Mutations in a nanobody against an FKBP domain

The target is the FKBP-type PPIase domain of FK506-binding protein 5 from Dictyostelium discoideum.

Target sequence: GDRVSIKYAGWLENNQRVGSLFDSNLQSETPFRFVVGEGKVIKGWDLGVIGMRKSAKRILVIPSELAYGKKGHSTIPPNTNLIFDLEVTGSK

Starting nanobody, numbered sequentially along the chain: QVQLQESGGGLVQAGGSLRLSCTTSGFTDSIRILSWFRQAPGEEREFVGEISVLGDSPRYADSVKGRFTISRDNAKNTFYLQMNSLKTEDTAVYYCARLPGPAVLPRLENYDPWGQGTQVTVSS

The two are predicted to dock like this:
């Protein structure tokens, strides 16, 4: 239920290895904000940020079923696992 | 806040072309995915296509593949929708909208902000 502010980098996973970077807001002045558990983001993020405090960092390896599944999204192909490096920069 | 404004709509004969612009301002580095939607009278907003900031490849709805092209001009803070081979069923108000992160699910309620829309009318 907490609102979190996130700095992130995300990669496709290729054959259990880090693949292409598909997005990052590390160079942005504006962090991404969302409310945990509201289903606004992929399930892997809602689950993966549970318990993170301000300044916490995690690497999330998210199976496609908890990401964009068979449909994919934008530059993310169908059935593709994702790797995110996340930092919580604020929580309330 | 990021702001979006569409322009370039108008009346065009079937088979013709039109280029729409989505001019962005404010916190534009918060635009991670920029999407185009359209809404015909009495219908729900329909996905047309999108482009990510890293810009590998735009993605399009099946109904417009091969006819529409999305591009970006970072120097002008502007995204474009080039519409070729227009059909009467392409008549709609066209909107640009931001999805603020790659982890955000692409549901209509998750796009924020939206532009105010620009009317495209394709006559037979």
């Amino acid at each position: 239920g907490d609102r979190v502010s996130i700095k992130y980098a995300g990669w496709l996973e290729n054959n259990q290895r880090v693949g292409s970077l598909f997005d990052s807001n590390l160079q942005s002045e504006t962090p991404f904000r969302f409310v945990v558990g509201e289903g606004k983001v992929i399930k892997g993020w809602d689950l993966g940020v549970i318990g993170m405090r301000k300044s916490a960092k995690r690497i999330l390896v998210i199976p496609s079923e908890l990401a964009y599944g068979k449909k994919g999204h934008s530059t993310i192909p169908p059935n593709t696992n994702l790797i995110f490096d996340l930092e919580v920069t604020g929580s309330k | 806040q990021v702001q979006l404004q569409e322009s370039g709509g108008g009346l065009v004969q079937a088979g013709g072309s039109l280029r729409l612009s989505c001019t962005t301002s404010g916190f534009t580095d918060s635009i991670r995915i920029l999407s185009w939607f359209r809404q015909a009278p009495g219908e729900e907003r329909e996905f047309v296509g999108e482009i990510s900031v890293l810009g590998d490849s735009p993605r399009y709805a099946d109904s417009v593949k091969g006819r529409f092209t999305i591009s970006r001009d970072n120097a002008k803070n502007t995204f474009y929708l080039q519409m070729n081979s227009l059909k009467t069923e392409d008549t709609a108000v066209y909107y640009c909208a931001r999805l603020p992160g790659p982890a955000v699910l692409p549901r209509l309620e998750n796009y924020d902000p939206w532009g105010q829309g620009t009317q495209v009318t394709v006559s037979s």

All structures and binding effects described here are computed predictions, and none has been measured.

Variant 1. The binder takes two mutations, Ser52 to Ala in CDR2 and Ala103 to Phe in CDR3. Ser52 grazes target Ser74 and Thr75, while Ala103 rests against target Ile42 and Trp45. This form is predicted to grip the target far more tightly and becomes the working design. Phe103 keeps those contacts and a backbone hydrogen bond with Ile42, and also reaches target Tyr8, Phe32 and Phe84. Filling this aromatic pocket plausibly helps, although neither mutation is tested alone.

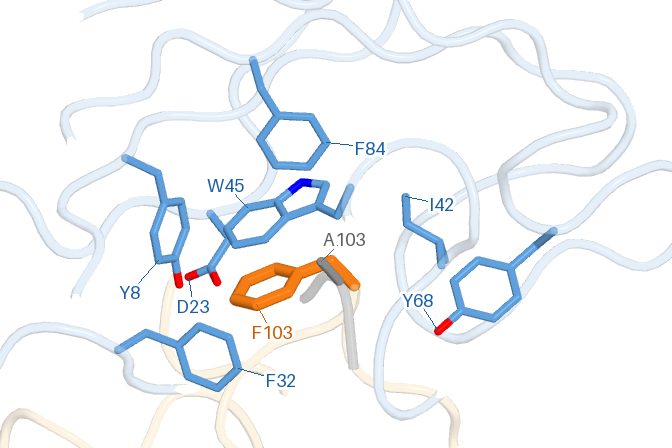
Ala103 to Phe, with the old side chain gray, the new one orange, and target residues including Tyr8, Phe32, Trp45 and Phe84 blue. Dashes in these pictures mark polar contacts in a single prediction; the text counts only contacts that most of the models share.

Variant 2. Asp29 to Ser changes a CDR1 residue that hydrogen-bonds with target Ser28, Glu29 and Thr30. The substitution is roughly neutral for predicted affinity and is not kept. Ser29 bonds only with target Glu29, while binder Phe27 settles against the same loop, so gains and losses may cancel.

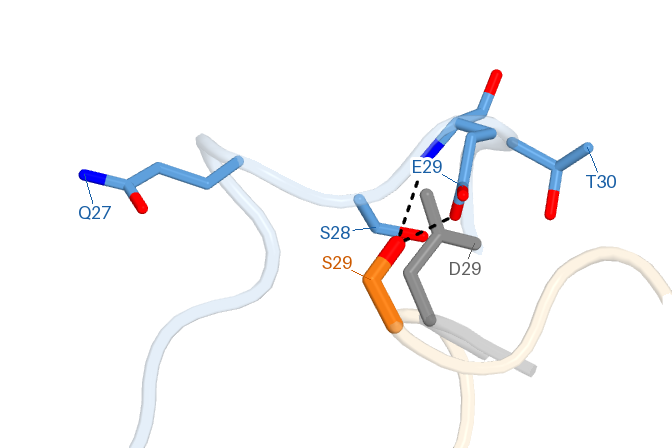
Asp29 to Ser beside target Ser28, Glu29 and Thr30.

Variant 3. Arg32 to Tyr, Glu50 to Leu, Ser57 to Gln and Val104 to Glu come together. Arg32 forms a salt bridge with target Asp23, Glu50 bonds to target Ser74, Ser57 skims target Thr75, and Val104 lies against target Phe32 and Lys40. The prediction is much reduced binding, and the set is dropped. No reliable bound structure emerges. Losing the salt bridge and placing a charge against an aromatic ring are both plausible causes.

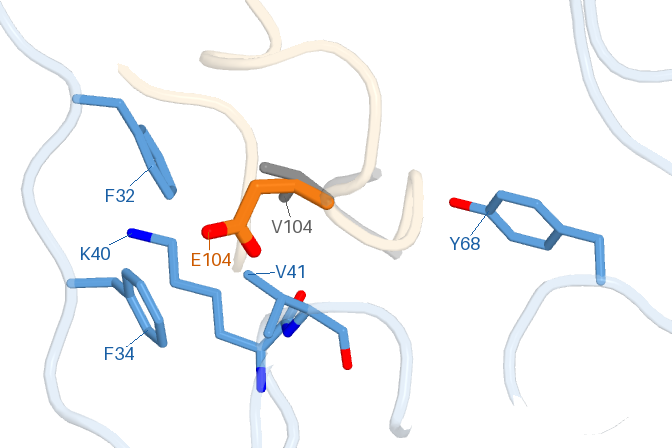
Val104 to Glu, laid onto the working design's pose, near target Phe32, Lys40 and Tyr68.

Variant 4. Gly101 to Ser adds a side chain in CDR3, where glycine only brushes target Asp23. Evaluated in the model, the mutation hurts binding and is set aside. Ser101 hydrogen-bonds to target Tyr8 and Asp23, but binder Asp29 and Glu50 lose their bonds to target Thr30 and Ser74, respectively. Fitting serine near the bulky Phe103 may shift the binder.

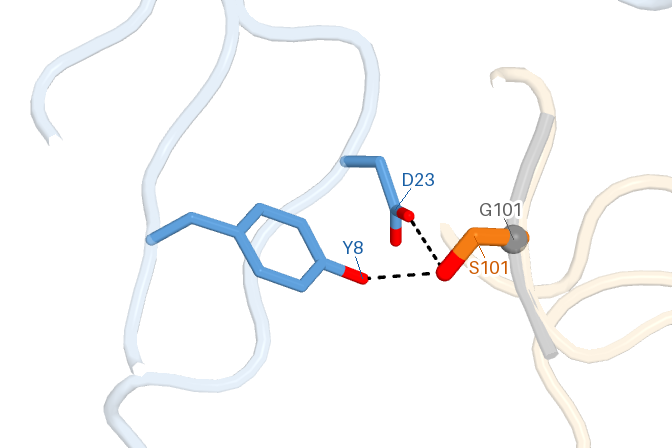
Gly101 to Ser beside target Tyr8 and Asp23.

Variant 5. Leu105 to Glu and Asn110 to Tyr both fall in CDR3. Leu105 nestles among target Lys40, Val41, Ile42 and Tyr68, and Asn110 bonds to the Lys40 backbone. This form is expected to grip far less tightly and is discarded. It cannot be placed with confidence. Burying a carboxylate among largely hydrophobic neighbors is probably costly, though the tyrosine may contribute.

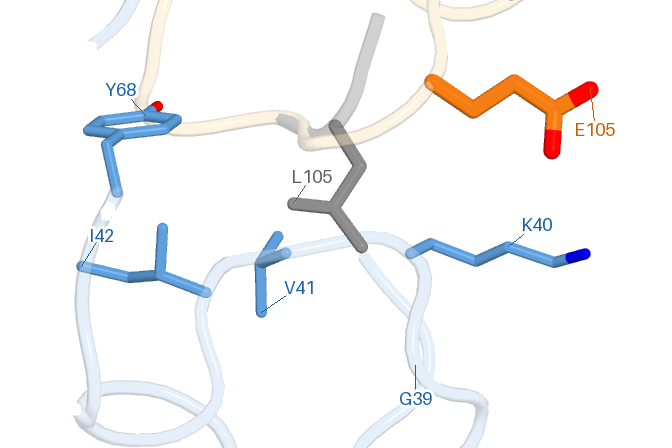
Leu105 to Glu among target Lys40, Val41, Ile42 and Tyr68.

Variant 6. Gly101 to His replaces the glycine near target Asp23 with an aromatic residue. The substitution greatly reduces predicted affinity, so glycine stays. There is no dependable pose to inspect, but the space near target Tyr8 and Asp23 may be too narrow for a ring.

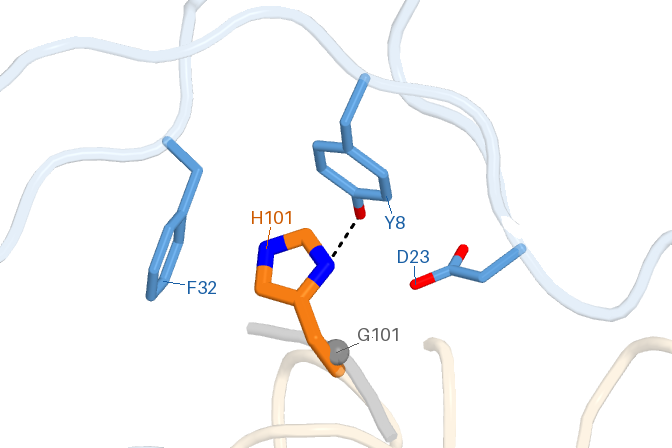
Gly101 to His near target Tyr8, Asp23 and Phe32.

Variant 7. Asp29 to Arg is paired with Pro100 to Leu. Asp29 bonds to the target loop from Ser28 to Thr30, and Pro100 in CDR3 leans on target Phe32. The prediction is a large loss of binding, and neither is kept. The bound arrangement is uncertain. Arginine may be too long for those close hydrogen bonds, or removing proline may loosen CDR3.

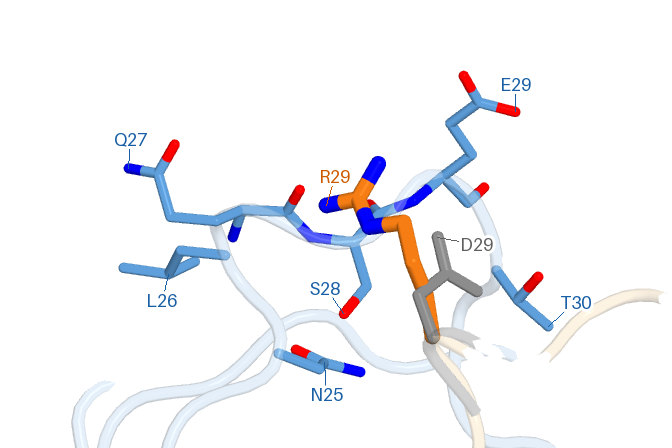
Asp29 to Arg, laid onto the working design's pose, beside target Ser28, Glu29 and Thr30.

Variant 8. Arg32 to Trp and Ile33 to Leu alter adjacent CDR1 residues. Arg32 pairs with target Asp23 and bonds to the target Ser24 backbone, while Ile33 lightly touches target Ser74. On evaluation, the pair badly hurts modelled binding and is dropped. No trustworthy pose is found. As in variant 3, suspicion falls on the lost salt bridge, but its effect is not isolated.

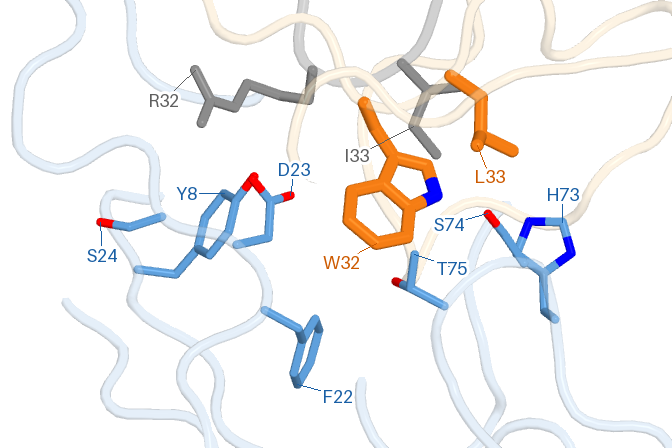
Arg32 to Trp and Ile33 to Leu near target Asp23, Ser24, His73 and Ser74.

Variant 9. Asp29 to Ser, Asp56 to Gly, Gly101 to Ser and Phe103 to Ala are combined. Asp29 holds the loop around target Ser28, Asp56 in CDR2 has no lasting contact, Gly101 brushes target Asp23, and Phe103 fills the aromatic pocket. This form is predicted to grip more tightly and becomes the working design. Ser29 bonds to target Ser28 and Glu29, Ser101 bonds to target Tyr8, and Ala103 still meets target Ile42 and Trp45. Since Ser101 is unfavorable alongside Phe103, the two positions may compete for room, though no single mutation can be credited.

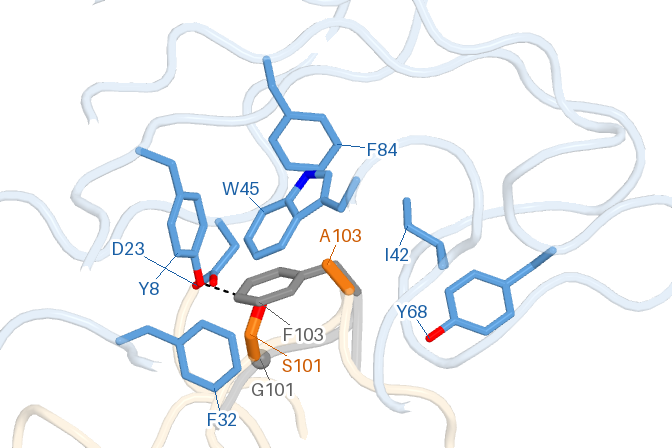
Phe103 to Ala and Gly101 to Ser among target Tyr8, Asp23, Ile42 and Trp45.

Variant 10. Ser30 to Gly removes a CDR1 side chain in light contact with target Ser28, Glu29 and Thr30. The substitution reduces predicted affinity and is not kept. Gly30 skims only Ser28, and binder Ser29 loses hydrogen bonds to target Glu29. Added flexibility may unsettle the loop.

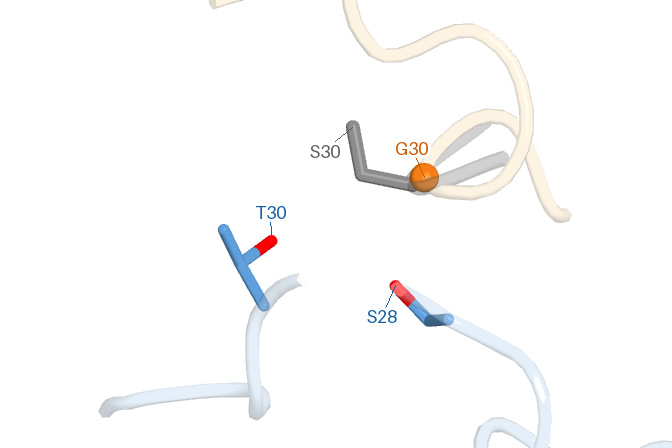
Ser30 to Gly beside target Ser28 and Thr30.

Variant 11. Gly55 to Leu changes a CDR2 residue with no persistent target contact. The prediction is essentially unchanged binding, and glycine stays. Leu55 reaches target Phe22 and Thr75, while binder Ser29 loses a backbone bond to target Glu29. The added contact may merely offset costs elsewhere.

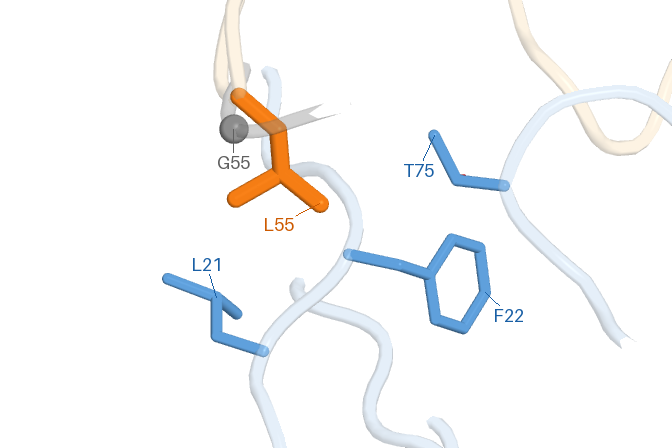
Gly55 to Leu near target Leu21, Phe22 and Thr75.

Variant 12. Ala103 to Tyr enlarges the residue facing target Ile42 and Trp45. When binding is computed, the mutation hurts it severely, so alanine stays. No convincing complex results. Phenylalanine fits here alongside Gly101, so the likely difficulty is burial of the hydroxyl group, crowding with Ser101, or both.

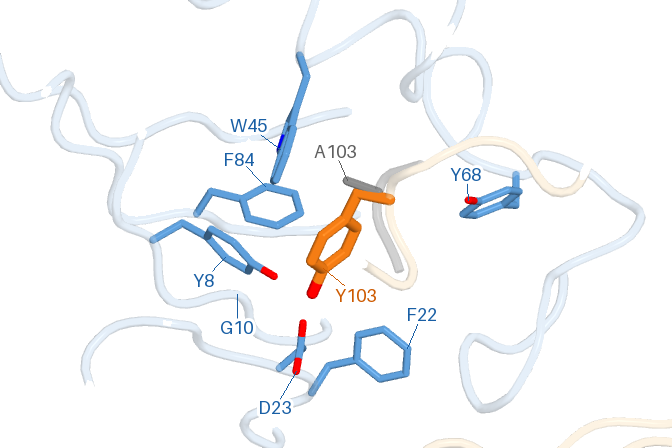
Ala103 to Tyr among target Tyr8, Trp45, Tyr68 and Phe84.

Variant 13. Pro106 to Leu replaces a CDR3 residue lying against target Tyr68 and His73. This form is expected to grip less tightly and is set aside. Leu106 retains only His73, and binder Leu105 also loses target Tyr68. The proline ring probably holds this stretch in a shape that suits the target.

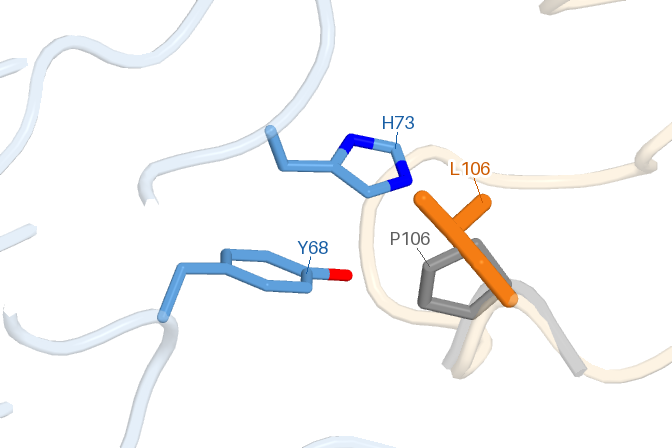
Pro106 to Leu beside target Tyr68 and His73.

Variant 14. Pro102 to Leu replaces a CDR3 residue that touches target Phe22 and Asp23 and bonds through its backbone to target Tyr68. The substitution enhances predicted affinity and joins the working design. Leu102 preserves these contacts, reaches target Ile76 and adds a backbone hydrogen bond to Asp23. The gain plausibly comes from the longer hydrophobic side chain and from a backbone NH, which proline lacks.

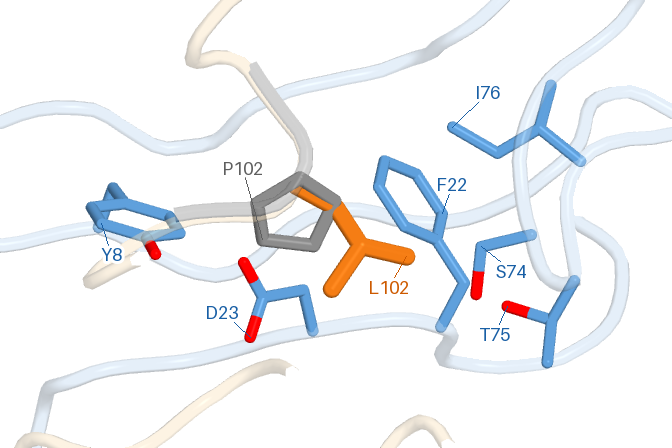
Pro102 to Leu among target Phe22, Asp23 and Ile76.

Variant 15. Ser29 to Arg, Ile33 to Val, Arg59 to Tyr and Asn110 to Ser alter residues that contact target Glu29, His73, Ser74 and Lys40, respectively. The prediction is much weaker binding, and all are dropped. Arg29 turns to target Gln27, Val33 and Ser110 lose steady contact, and Tyr59 touches Ser74 without the former hydrogen bond. Binder Leu102 also loses target Ile76. Several small losses probably add up.

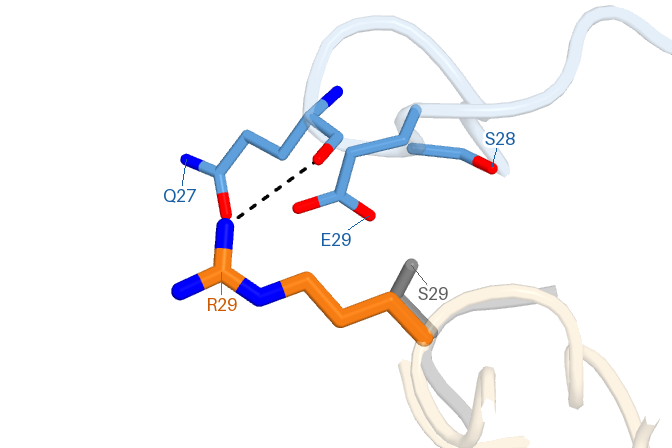
Ser29 to Arg beside target Gln27, Ser28 and Glu29.

Variant 16. Ser29 to Leu, Glu50 to Leu, Pro106 to Ser and Asn110 to Ser come together. Ser29 bonds to target Glu29, Glu50 grazes target His73 and Ser74, Pro106 rests on His73, and Asn110 meets target Lys40. On evaluation, the set greatly hurts predicted binding and is discarded. With no reliable pose, the cause is unclear, though leucine cannot make serine's side-chain hydrogen bond, and replacing Pro106 is also unfavorable in variant 13.

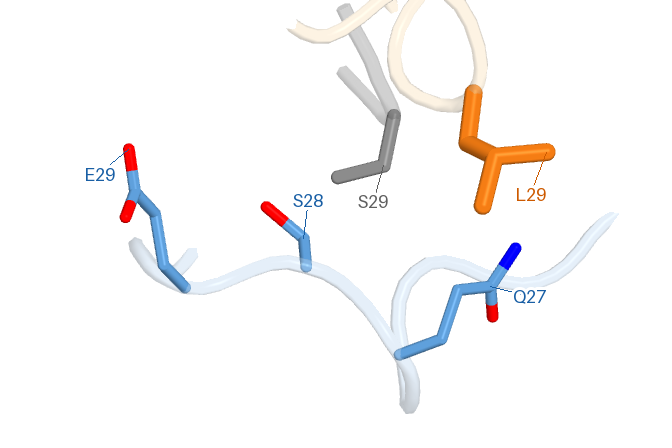
Ser29 to Leu beside target Gln27, Ser28 and Glu29.

Variant 17. Ala52 to Leu enlarges a CDR2 residue that just reaches target Ser74 and Thr75. This form is predicted to grip far less tightly, so alanine stays. Leu52 presses on Thr75, but binder Ile33, Leu54 and Leu102 lose target His73, Phe22 and Ile76, respectively. The larger side chain seems to wedge the surfaces apart.

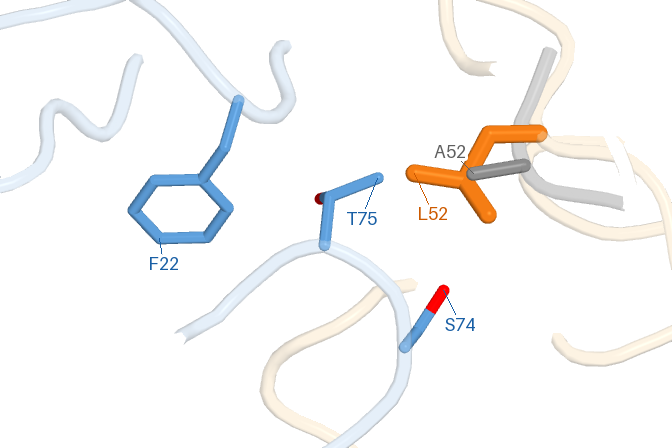
Ala52 to Leu near target Phe22, Ser74 and Thr75.

The best design overall is variant 14, which has a confidently modelled interface and is predicted to bind far better than the start. It carries Asp29 to Ser, Ser52 to Ala, Asp56 to Gly, Gly101 to Ser and Pro102 to Leu.

Final sequence: QVQLQESGGGLVQAGGSLRLSCTTSGFTSSIRILSWFRQAPGEEREFVGEIAVLGGSPRYADSVKGRFTISRDNAKNTFYLQMNSLKTEDTAVYYCARLPSLAVLPRLENYDPWGQGTQVTVSS

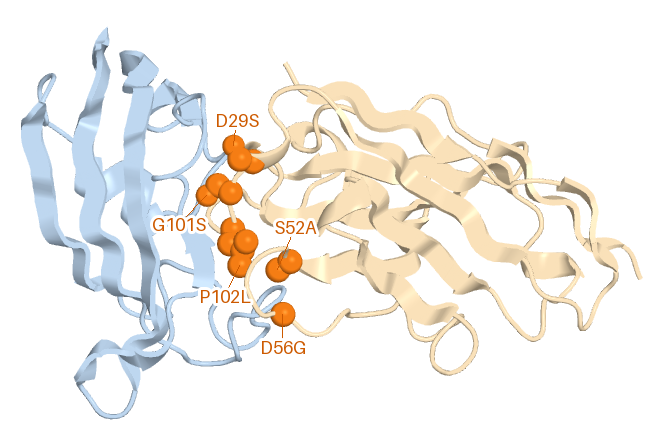
The final complex, with the target pale blue, the binder pale orange, and side chains that differ from the start as orange spheres.

The predictions favor a binder whose largely hydrophobic CDR3 occupies the target's aromatic pocket and makes backbone hydrogen bonds to target Asp23, Lys40, Ile42 and Tyr68. Leucine at binder position 102 and proline at 106 have the most direct support. Pro100, Val104 and Leu105 supply further nonpolar contact, and variants that include glutamate at 104 or 105 fare poorly. Positions 101 and 103 are best chosen together: the favored design pairs serine with alanine, while phenylalanine at 103 does better with glycine at 101 than with serine or histidine. Tyrosine at 103 is disfavored alongside Ser101.

Around this core, the predictions favor keeping binder Arg32 opposite target Asp23, a short hydrogen-bonding residue at 29, serine at 30 and a small side chain at 52. Binder Ile33, Arg59 and Asn110 also appear worth retaining, although they, like Arg32, are changed only in combinations. Extra bulk at the rim is not favored for its own sake, because a new contact can come at the expense of existing ones.